Interviewer: What surface does this antibody Fv cover on its target, a lipoate--protein ligase from Thermoprotei? Here are the starting sequences.

Target: MLRKFVFKAKKGLIRVKVDANGTIHEIQITGDFFIYPEEALPLLEKKLIGTPYEKEEVKRAISSFVRENNVQMPFVTEEDFVRAIMGES

Starting Fv: VH: QVQLQESGPGLVKPSETLSLTCTVSGFSISSSAFHWVRQAPGKGLEWLGVIMPEGITVYNTPFTSRLTISVDTSKNQFSLKLSSVTAADTAVYYCARIGMRGERHWGQGTLVTVSS VL: EIVLTQSPDFQSVTPKEKVTITCRASQSVGEFFHWYQQKPDQSPKLLIKHADTLASGIPSRFSGSGSGTDFTLTINSLEAEDAATYYCQQSYSLPVTFGQGTKLEIK

Folding the sequences together gives this model.
């Protein structure tokens, strides 16, 4: 099931296009935010493919990715991404 | 449509400061990281440093005492200053940005020669 | 600092042959690993990002493989315009580092 969300973070926007049916089959994340390493975003999307489409599983995948790759996000939080992906306002 | 263009003097005297500006068009610089890379004639690529949002800078170790990277958001420019130059600093200097999807935007490069 | 070591430094190759260039990292860089092509008097051009993803506008004769510490750039059926210097690059850890380069010439 294809879903599109826009989440307004404190200082920016996160746009998500997610196709999930029990698990995430496709996901694209765009918006106005900074992430370092700059190339991390496509790899985060890749990590999310096959993840169960459940808040706690998505949270765990993002937290693991951020920690493993020493990702820095000065304008948005891990929780902002989780809420954007899950469609929470 | 994002374009980066280096500018500055092509000739600098030894012991003086090399100063370059990178002008960015098609994109606002306030939310991105910007890199300087150089290449001595006939040699490989050498990363100099990066400036990130909020003014956080990281310089390559050989340059920490001589290099300053800064931004001017009102002109959509970022700059490089390298002090106390020698002939070893003769190189083509590139500015670069990496997009959110990993796309690269490089300037054309500008040759700076350090000579008396 | 992560050191990238390319092999070979130089290769002279007949057109239409397959070319393999390797790069070894001194420690794991995961998939934060990229390949560039540079022709004389030009800025570097991204060929492959994240070890194996072809950059926009790059011909399909180029491919990349590997993860962690050992990476390979492959050019299938080499063309004359592929004469250039090739660099590997890691972005896993600061400082950003490049391999020493591999110069390809066409016979």
């Amino acid at each position: 099931m294809l879903r599109k969300f826009v989440f307004k973070a404190k200082k920016g926007l996160i746009r998500v296009k997610v196709d999930a049916n029990g698990t995430i089959h496709e996901i694209q994340i765009t918006g106005d935010f900074f992430i370092y390493p700059e190339e991390a975003l496509p790899l985060l999307e890749k990590k999310l493919i096959g993840t169960p489409y459940e808040k706690e599983e998505v949270k765990r995948a993002i937290s693991s990715f951020v920690r493993e790759n020493n990702v820095q996000m000065p304008f948005v939080t891990e929780e902002d991404f989780v809420r954007a992906i899950m469609g929470e306002s | 449509q994002v374009q980066l263009q280096e500018s500055g003097p092509g000739l600098v005297k030894p012991s003086e400061t090399l100063s370059l500006t990178c002008t960015v068009s098609g994109f606002s610089i306030s939310s991105s990281a910007f890199h300087w890379v150089r290449q001595a004639p006939g040699k490989g690529l050498e990363w100099l440093g990066v400036i990130m949002p909020e003014g956080i800078t990281v310089y390559n170790t050989p340059f920490t005492s001589r290099l300053t990277i800064s931004v001017d958001t009102s002109k959509n420019q970022f700059s490089l200053k390298l002090s106390s130059v020698t002939a070893a600093d003769t190189a083509v200097y590139y500015c670069a940005r990496i997009g959110m999807r990993g796309e690269r935007h490089w300037g054309q490069g500008t040759l700076v020669t350090v000579s008396s | 600092e992560i050191v990238l070591t390319q092999s070979p430094d130089f290769q002279s190759v007949t057109p239409k042959e397959k070319v393999t260039i390797t790069c070894r990292a001194s420690q794991s860089v995961g998939e934060f690993f990229h390949w560039y092509q540079q022709k004389p008097d030009q800025s570097p051009k991204l060929l492959i990002k994240h070890a194996d993803t072809l950059a926009s506008g790059i011909p399909s004769r180029f491919s990349g493989s590997g993860s962690g510490t050992d990476f390979t750039l492959t050019i299938n059926s080499l063309e004359a315009e592929d004469a250039a210097t090739y660099y590997c690059q890691q972005s896993y850890s600061l400082p950003v580092t490049f391999g020493q380069g591999t110069k390809l010439e066409i016979k």

Designer: It covers a loop bearing the aromatic F33, F34 and Y36, the acidic helix from E38 to K46, and neighbouring patches around I29, E68 and F75. Those are target residues; antibody residues carry HC or LC for heavy or light chain, numbered sequentially along each chain. All structures and binding changes here are computed predictions, with no laboratory measurement behind them.

Interviewer: Each step edits the best design so far, the incumbent. What happens with HC E54Q/R101T and LC Y92E?

Designer: The variant is predicted to bind much more weakly. In the starting design, HC E54 rests on F75, HC R101 pairs with E45 and hydrogen-bonds to the I29 backbone, and LC Y92 bonds to the E68 backbone. The variant cannot be placed reliably, so its contacts are unknown. Removing an arginine and adding a glutamate beside E68 may suit this acidic surface poorly.

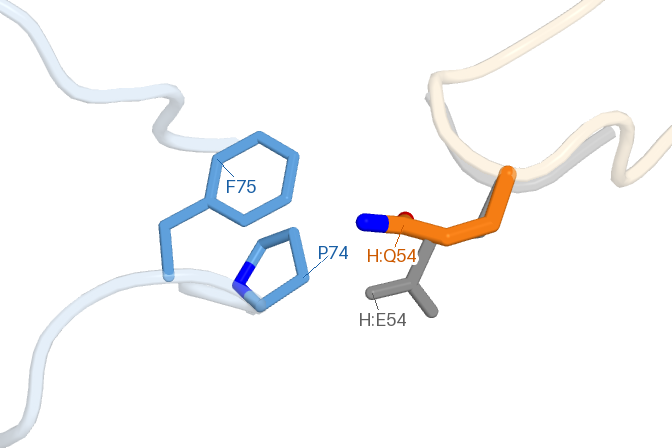
HC E54Q is overlaid on the earlier pose near target P74 and F75, with the old side chain gray, the new one orange and target residues blue. Throughout, dashed lines are the polar contacts of just the one model drawn; some don't hold up in repeat predictions, and the text doesn't count them.

Interviewer: How about HC A33Y/R104V with LC Y92H?

Designer: The modelled interface deteriorates sharply. HC Y33 keeps the alanine's contact with F34 and also reaches I35 and E38, while LC H92 trades the E68 backbone for N70. But HC V104 gives up the salt bridge to E39, HC M52 leaves Y36, and HC P53 and HC E54 leave F75, which HC I56 now touches. The new contacts apparently cannot make up for the old.

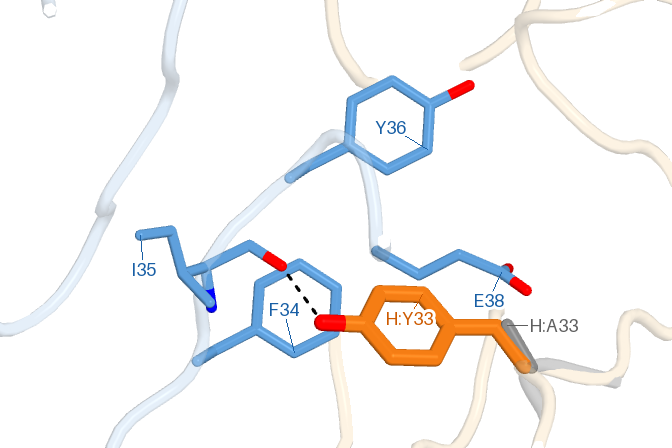
HC A33Y is shown with target F34, I35, Y36 and E38, the old binder overlaid on the new pose.

Interviewer: And HC M100P with LC F32L/Y92F?

Designer: That set is predicted to be severely damaging, and no dependable pose emerges. HC M100 normally lies against F33 and L41, and LC F32 spans P37, E39, A40, L43 and N69. Proline may distort the third heavy-chain binding loop, and phenylalanine at LC 92 lacks the hydroxyl for bonding to the E68 backbone, but the effects cannot be separated.

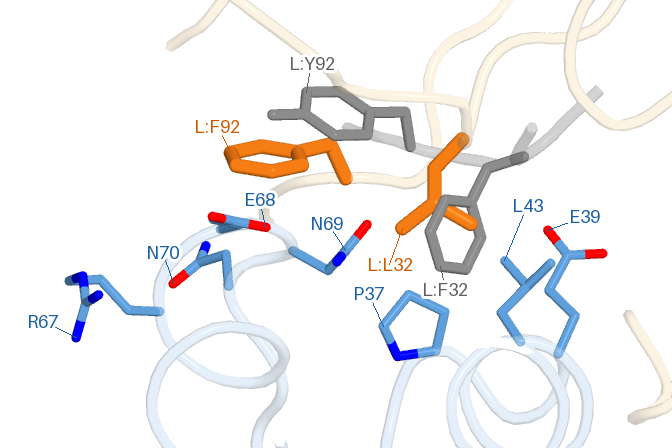
LC F32L/Y92F appears among target residues including P37, E39, L43, E68 and N69.

Interviewer: What does LC Y92R do alone?

Designer: It is predicted to bind more tightly, and becomes the incumbent. The arginine keeps the hydrogen bond to the E68 backbone and adds packing against N69. Its long, flexible side chain seems able to do both jobs, and a positive charge plausibly suits the acidic surroundings.

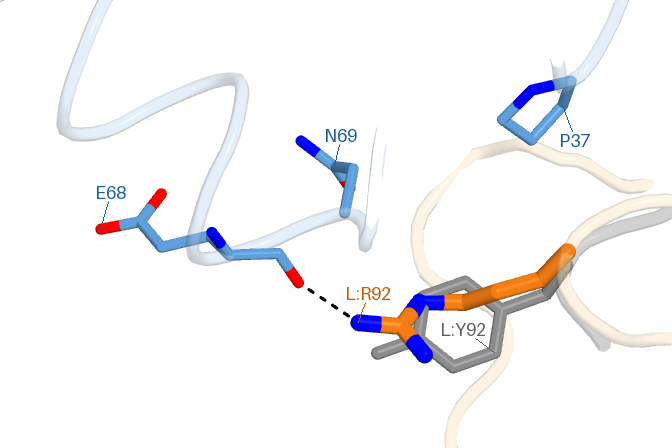
LC Y92R is shown beside target P37, E68 and N69.

Interviewer: What comes of HC P53L/E54V with LC H34M?

Designer: It underperforms badly in silico. In the incumbent, HC P53 sits against F34 and F75, while HC E54 touches F75 and forms a salt bridge with K11. Neither replacement holds a stable contact. LC M34 still touches E39 but loses the histidine's hydrogen bond, and LC H50 loses its bond to the E39 backbone. Hydrophobic side chains alone seem insufficient, even beside aromatic rings.

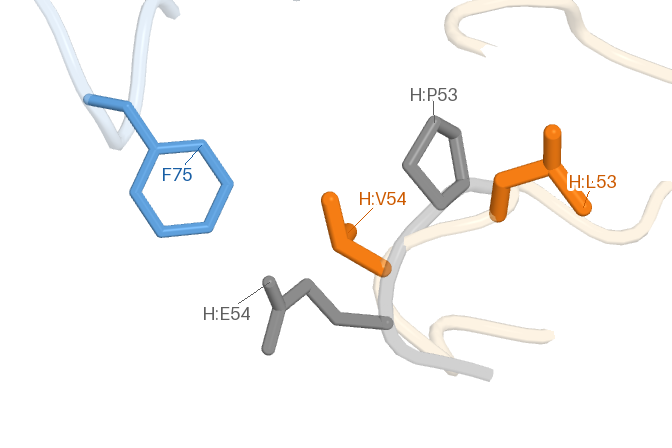
HC P53L/E54V is shown near target F75, the old binder overlaid on the new pose.

Interviewer: Take HC S32Y/H35K with LC V96Y.

Designer: The combination is predicted to be strongly deleterious. HC H35 hydrogen-bonds to E38 in the incumbent, whereas HC S32 only grazes F34 and LC V96 only brushes Y36. The variant has no trustworthy placement. The tyrosines might crowd the interface, or lysine might miss the geometry that histidine offers E38.

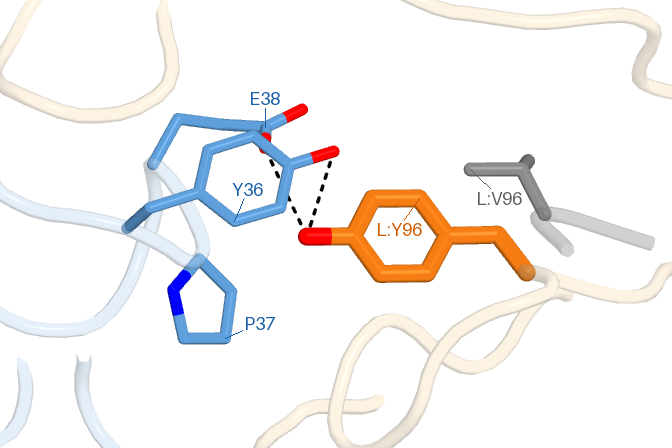
LC V96Y appears with target Y36, P37 and E38.

Interviewer: What about HC S32P/P53E with LC F32Y?

Designer: Predicted binding is far weaker, with no settled pose to inspect. The edits put a charge where HC P53 meets F34 and F75, a rigid proline at the edge of F34, and a hydroxyl on the LC F32 ring lying against the helix. Any of these could disturb the fit.

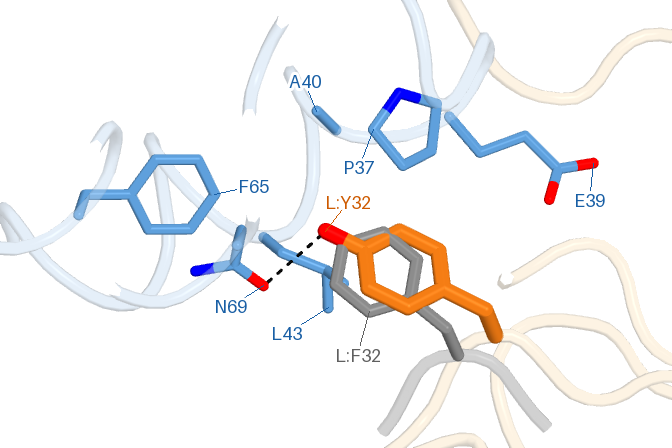
LC F32Y is shown with target P37, E39, A40, L43, F65 and N69.

Interviewer: How does HC S31A/R101D/R104N fare?

Designer: It is predicted to be highly damaging. HC S31 only skims the loop from D32 to F34, but HC R101 and HC R104 form salt bridges with E45 and E39, respectively. The new contacts cannot be read reliably. Losing both positive charges, and placing an aspartate near E45, is a likely cause.

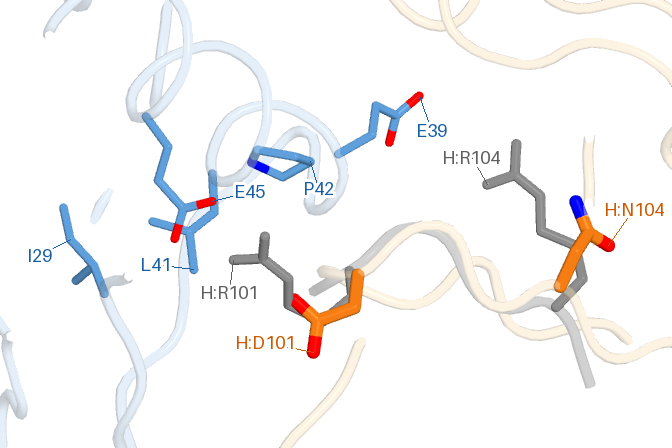
HC R101D/R104N appears with target I29, E39, L41, P42 and E45.

Interviewer: And HC R104N by itself?

Designer: This too is predicted to bind much more weakly. The short, neutral asparagine loses the salt bridge to E39 and finds no lasting contact, while HC I98 slips off E38. Because the edit stands alone, it shows that this incumbent depends on HC R104 in the model, probably for both its charge and its reach.

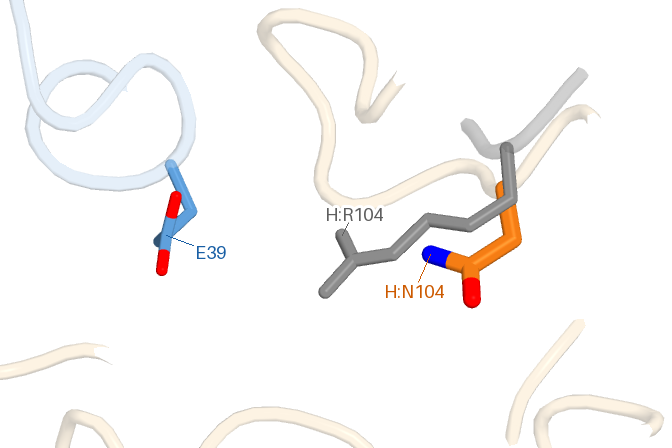
HC R104N is shown beside target E39.

Interviewer: What does HC I98V change?

Designer: It is predicted to be neutral, so the incumbent stays. Isoleucine touches E38 and E39, while the smaller valine touches only E38. Nearby, HC R101 gains contact with P42 and HC M100 loses contact with I35. The loop appears to absorb the missing methyl group through small adjustments.

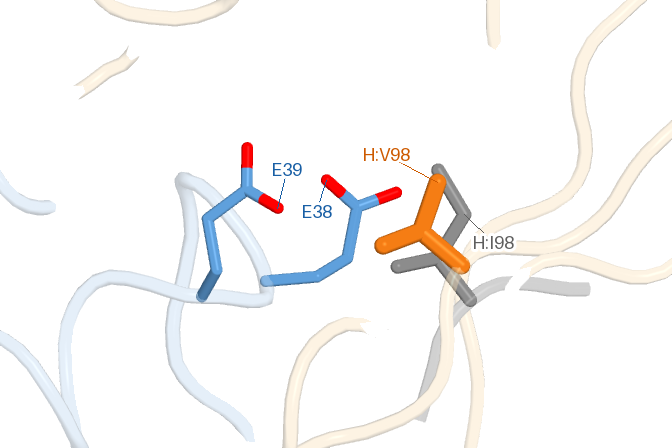
HC I98V appears next to target E38 and E39.

Interviewer: Consider HC I98L/R101A/R104K.

Designer: The design underperforms by a wide margin in silico, and its pose is uncertain. Alanine cannot reproduce the links from HC R101 to I29 and E45. Lysine keeps the charge at HC 104 but lacks arginine's broad hydrogen-bonding head for E39, and leucine changes the shape facing E38 and E39. Whether lysine alone would serve remains open.

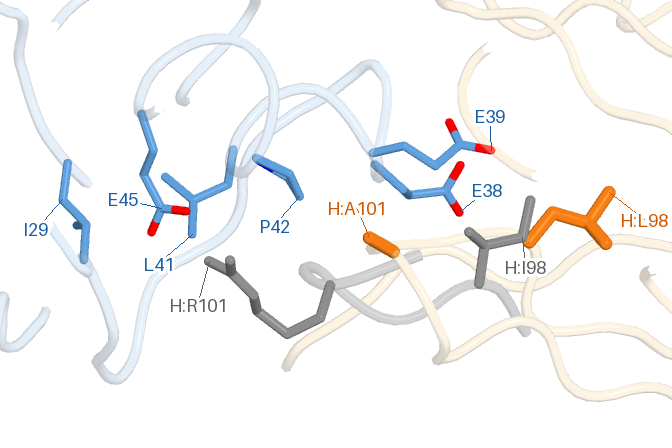
HC I98L/R101A is overlaid on the earlier pose near target residues including I29, E38, E39 and E45.

Interviewer: What happens with HC E54D/M100K/G102A?

Designer: The modelled interface improves, and all three edits are carried forward. HC D54 stays on F75, though the K11 salt bridge goes. HC K100 keeps methionine's packing on F33 and L41, loses I35, and adds a hydrogen bond to the F33 backbone. HC A102 rests on E39, which glycine hardly reaches. Lysine plausibly fits because it combines a greasy stem with a polar tip, but no single edit can take the credit.

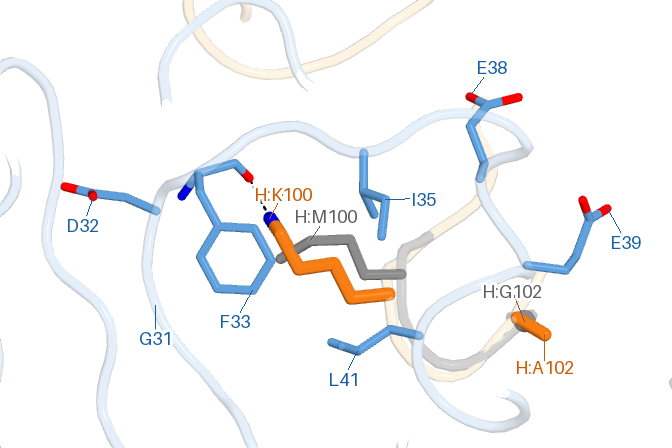
HC M100K/G102A is shown among target residues including F33, I35, E39 and L41.

Interviewer: How about LC E31L/F32L/R92L?

Designer: The set is predicted to be beneficial and gives the new incumbent. LC L31 keeps L43 but gives up the K46 salt bridge. LC L32 loses P37 while retaining E39, A40, L43 and N69. LC L92 drops the E68 bond, packs against N69 and N70, and bonds to N70 through its own backbone. Meanwhile, the hydrogen bond to E38 passes from HC H35 to HC S32, and HC A33 and HC H35 settle against Y36. The leucines together may let the whole Fv seat differently.

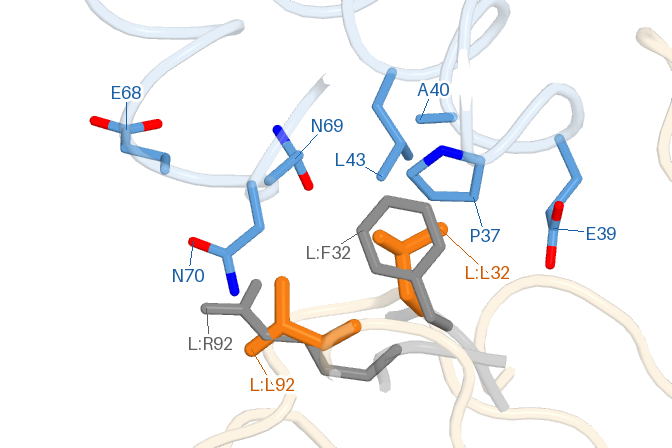
LC F32L/R92L appears among target residues including A40, L43, E68, N69 and N70.

Interviewer: What is the effect of LC L32N?

Designer: It is predicted to bind more weakly. Asparagine hydrogen-bonds to N69 but abandons the leucine's packing on E39, A40 and L43, and the E38 bond returns to HC H35. As the side chains are similar in size, this suggests that the position prefers a nonpolar surface.

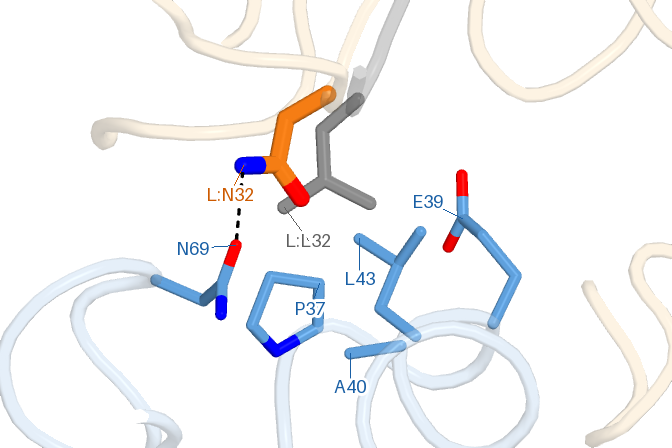
LC L32N is shown with target P37, E39, A40, L43 and N69.

Interviewer: And HC D54N/R101T with LC V96T?

Designer: Those edits are predicted to be very deleterious. In the incumbent, HC D54 lies against P74 and F75, HC R101 holds I29 and E45, and LC V96 is at the fringe of Y36. The variant yields no credible arrangement. Threonine lacks the charge and length to replace the arginine, which makes it a suspect, though the other edits may contribute.

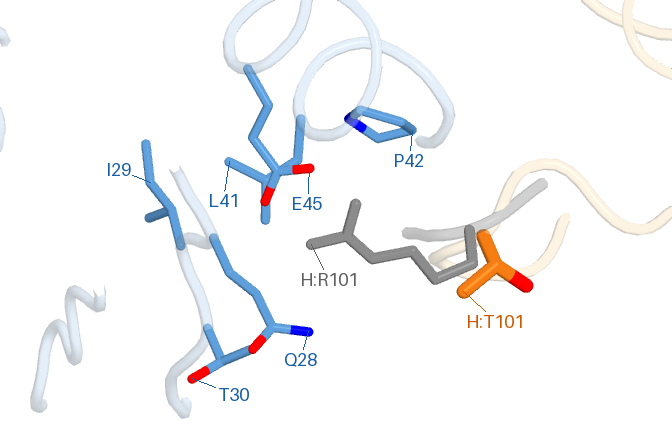
HC R101T appears with target Q28, I29, T30, L41, P42 and E45.

Interviewer: Where does HC D54G/G99V/K100Y lead?

Designer: To much weaker predicted binding, without a reliable pose. Glycine removes the side chain facing P74 and F75. Valine adds bulk where HC G99 just reaches E38 and E39, and tyrosine puts a stiff ring where HC K100 bonds to the F33 backbone. Crowding or a changed loop shape is possible, but the contacts cannot settle it.

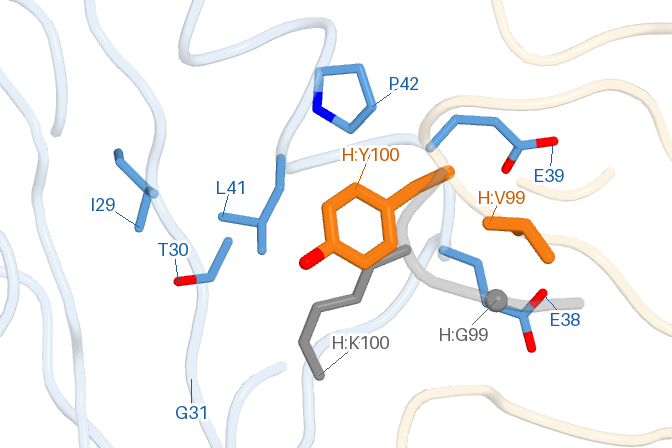
HC G99V/K100Y is shown among target residues including I29, G31, E38, E39 and L41.

Interviewer: What about LC L92Q?

Designer: It is predicted to be tolerated, with no clear gain, so leucine stays. Glutamine keeps the bond from its own backbone to N70 and exchanges packing on N69 and N70 for a hydrogen bond to the E68 backbone. LC L32 also picks up P37, and LC H34 bonds to E39. Polar and nonpolar contacts seem to trade about evenly here.

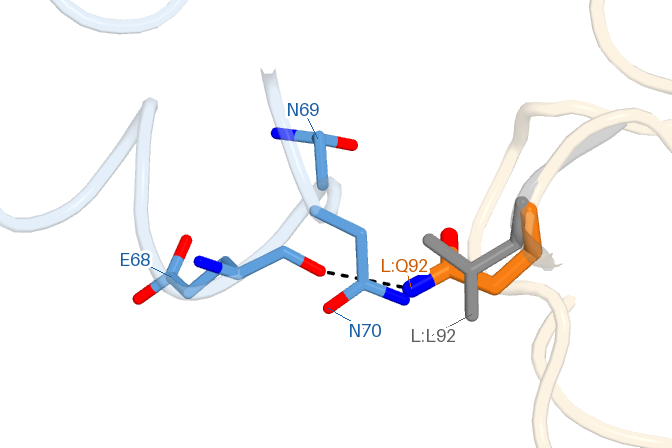
LC L92Q appears beside target E68, N69 and N70.

Interviewer: Which design comes out best overall?

Designer: The one carrying HC E54D/M100K/G102A and LC E31L/F32L/Y92L. It is predicted to bind far more tightly than the start, and its interface is modelled with confidence.

Final Fv: VH: QVQLQESGPGLVKPSETLSLTCTVSGFSISSSAFHWVRQAPGKGLEWLGVIMPDGITVYNTPFTSRLTISVDTSKNQFSLKLSSVTAADTAVYYCARIGKRAERHWGQGTLVTVSS VL: EIVLTQSPDFQSVTPKEKVTITCRASQSVGLLFHWYQQKPDQSPKLLIKHADTLASGIPSRFSGSGSGTDFTLTINSLEAEDAATYYCQQSLSLPVTFGQGTKLEIK

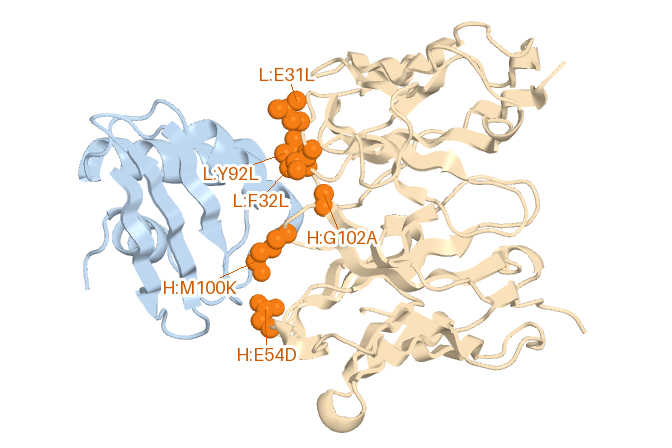
The whole final complex shows the target in pale blue, the binder in pale orange and side chains that differ from the start as orange spheres.

Interviewer: So what does this target want from a binder?

Designer: Along the acidic helix, the predictions favor positive charge and hydrogen-bond donors. HC R101 links E45 to the I29 backbone, and every variant replacing it fares far worse, although always alongside other edits. Arginine at HC 104 has the support of an isolated edit, even though its E39 salt bridge is not among the final design's main contacts. HC S32 supplies a hydrogen bond to E38, as LC H50 and LC S91 do to E39.

Around F34, Y36 and F75, they favor close packing from HC A33, HC H35, HC M52, HC P53, HC D54 and LC L94, with a long, flexible side chain such as lysine at HC 100 against F33 and L41. Leucines at LC 31 and LC 32 suit the patch around L43. LC 92 is more permissive: arginine improves on tyrosine, and in a later background leucine and glutamine perform alike.

The predictions argue against removing the heavy-chain arginines at the interface or putting a small polar residue at LC 32. On the weaker evidence of combined edits, they also discourage replacing HC P53 or putting proline or a bulky ring at HC 100.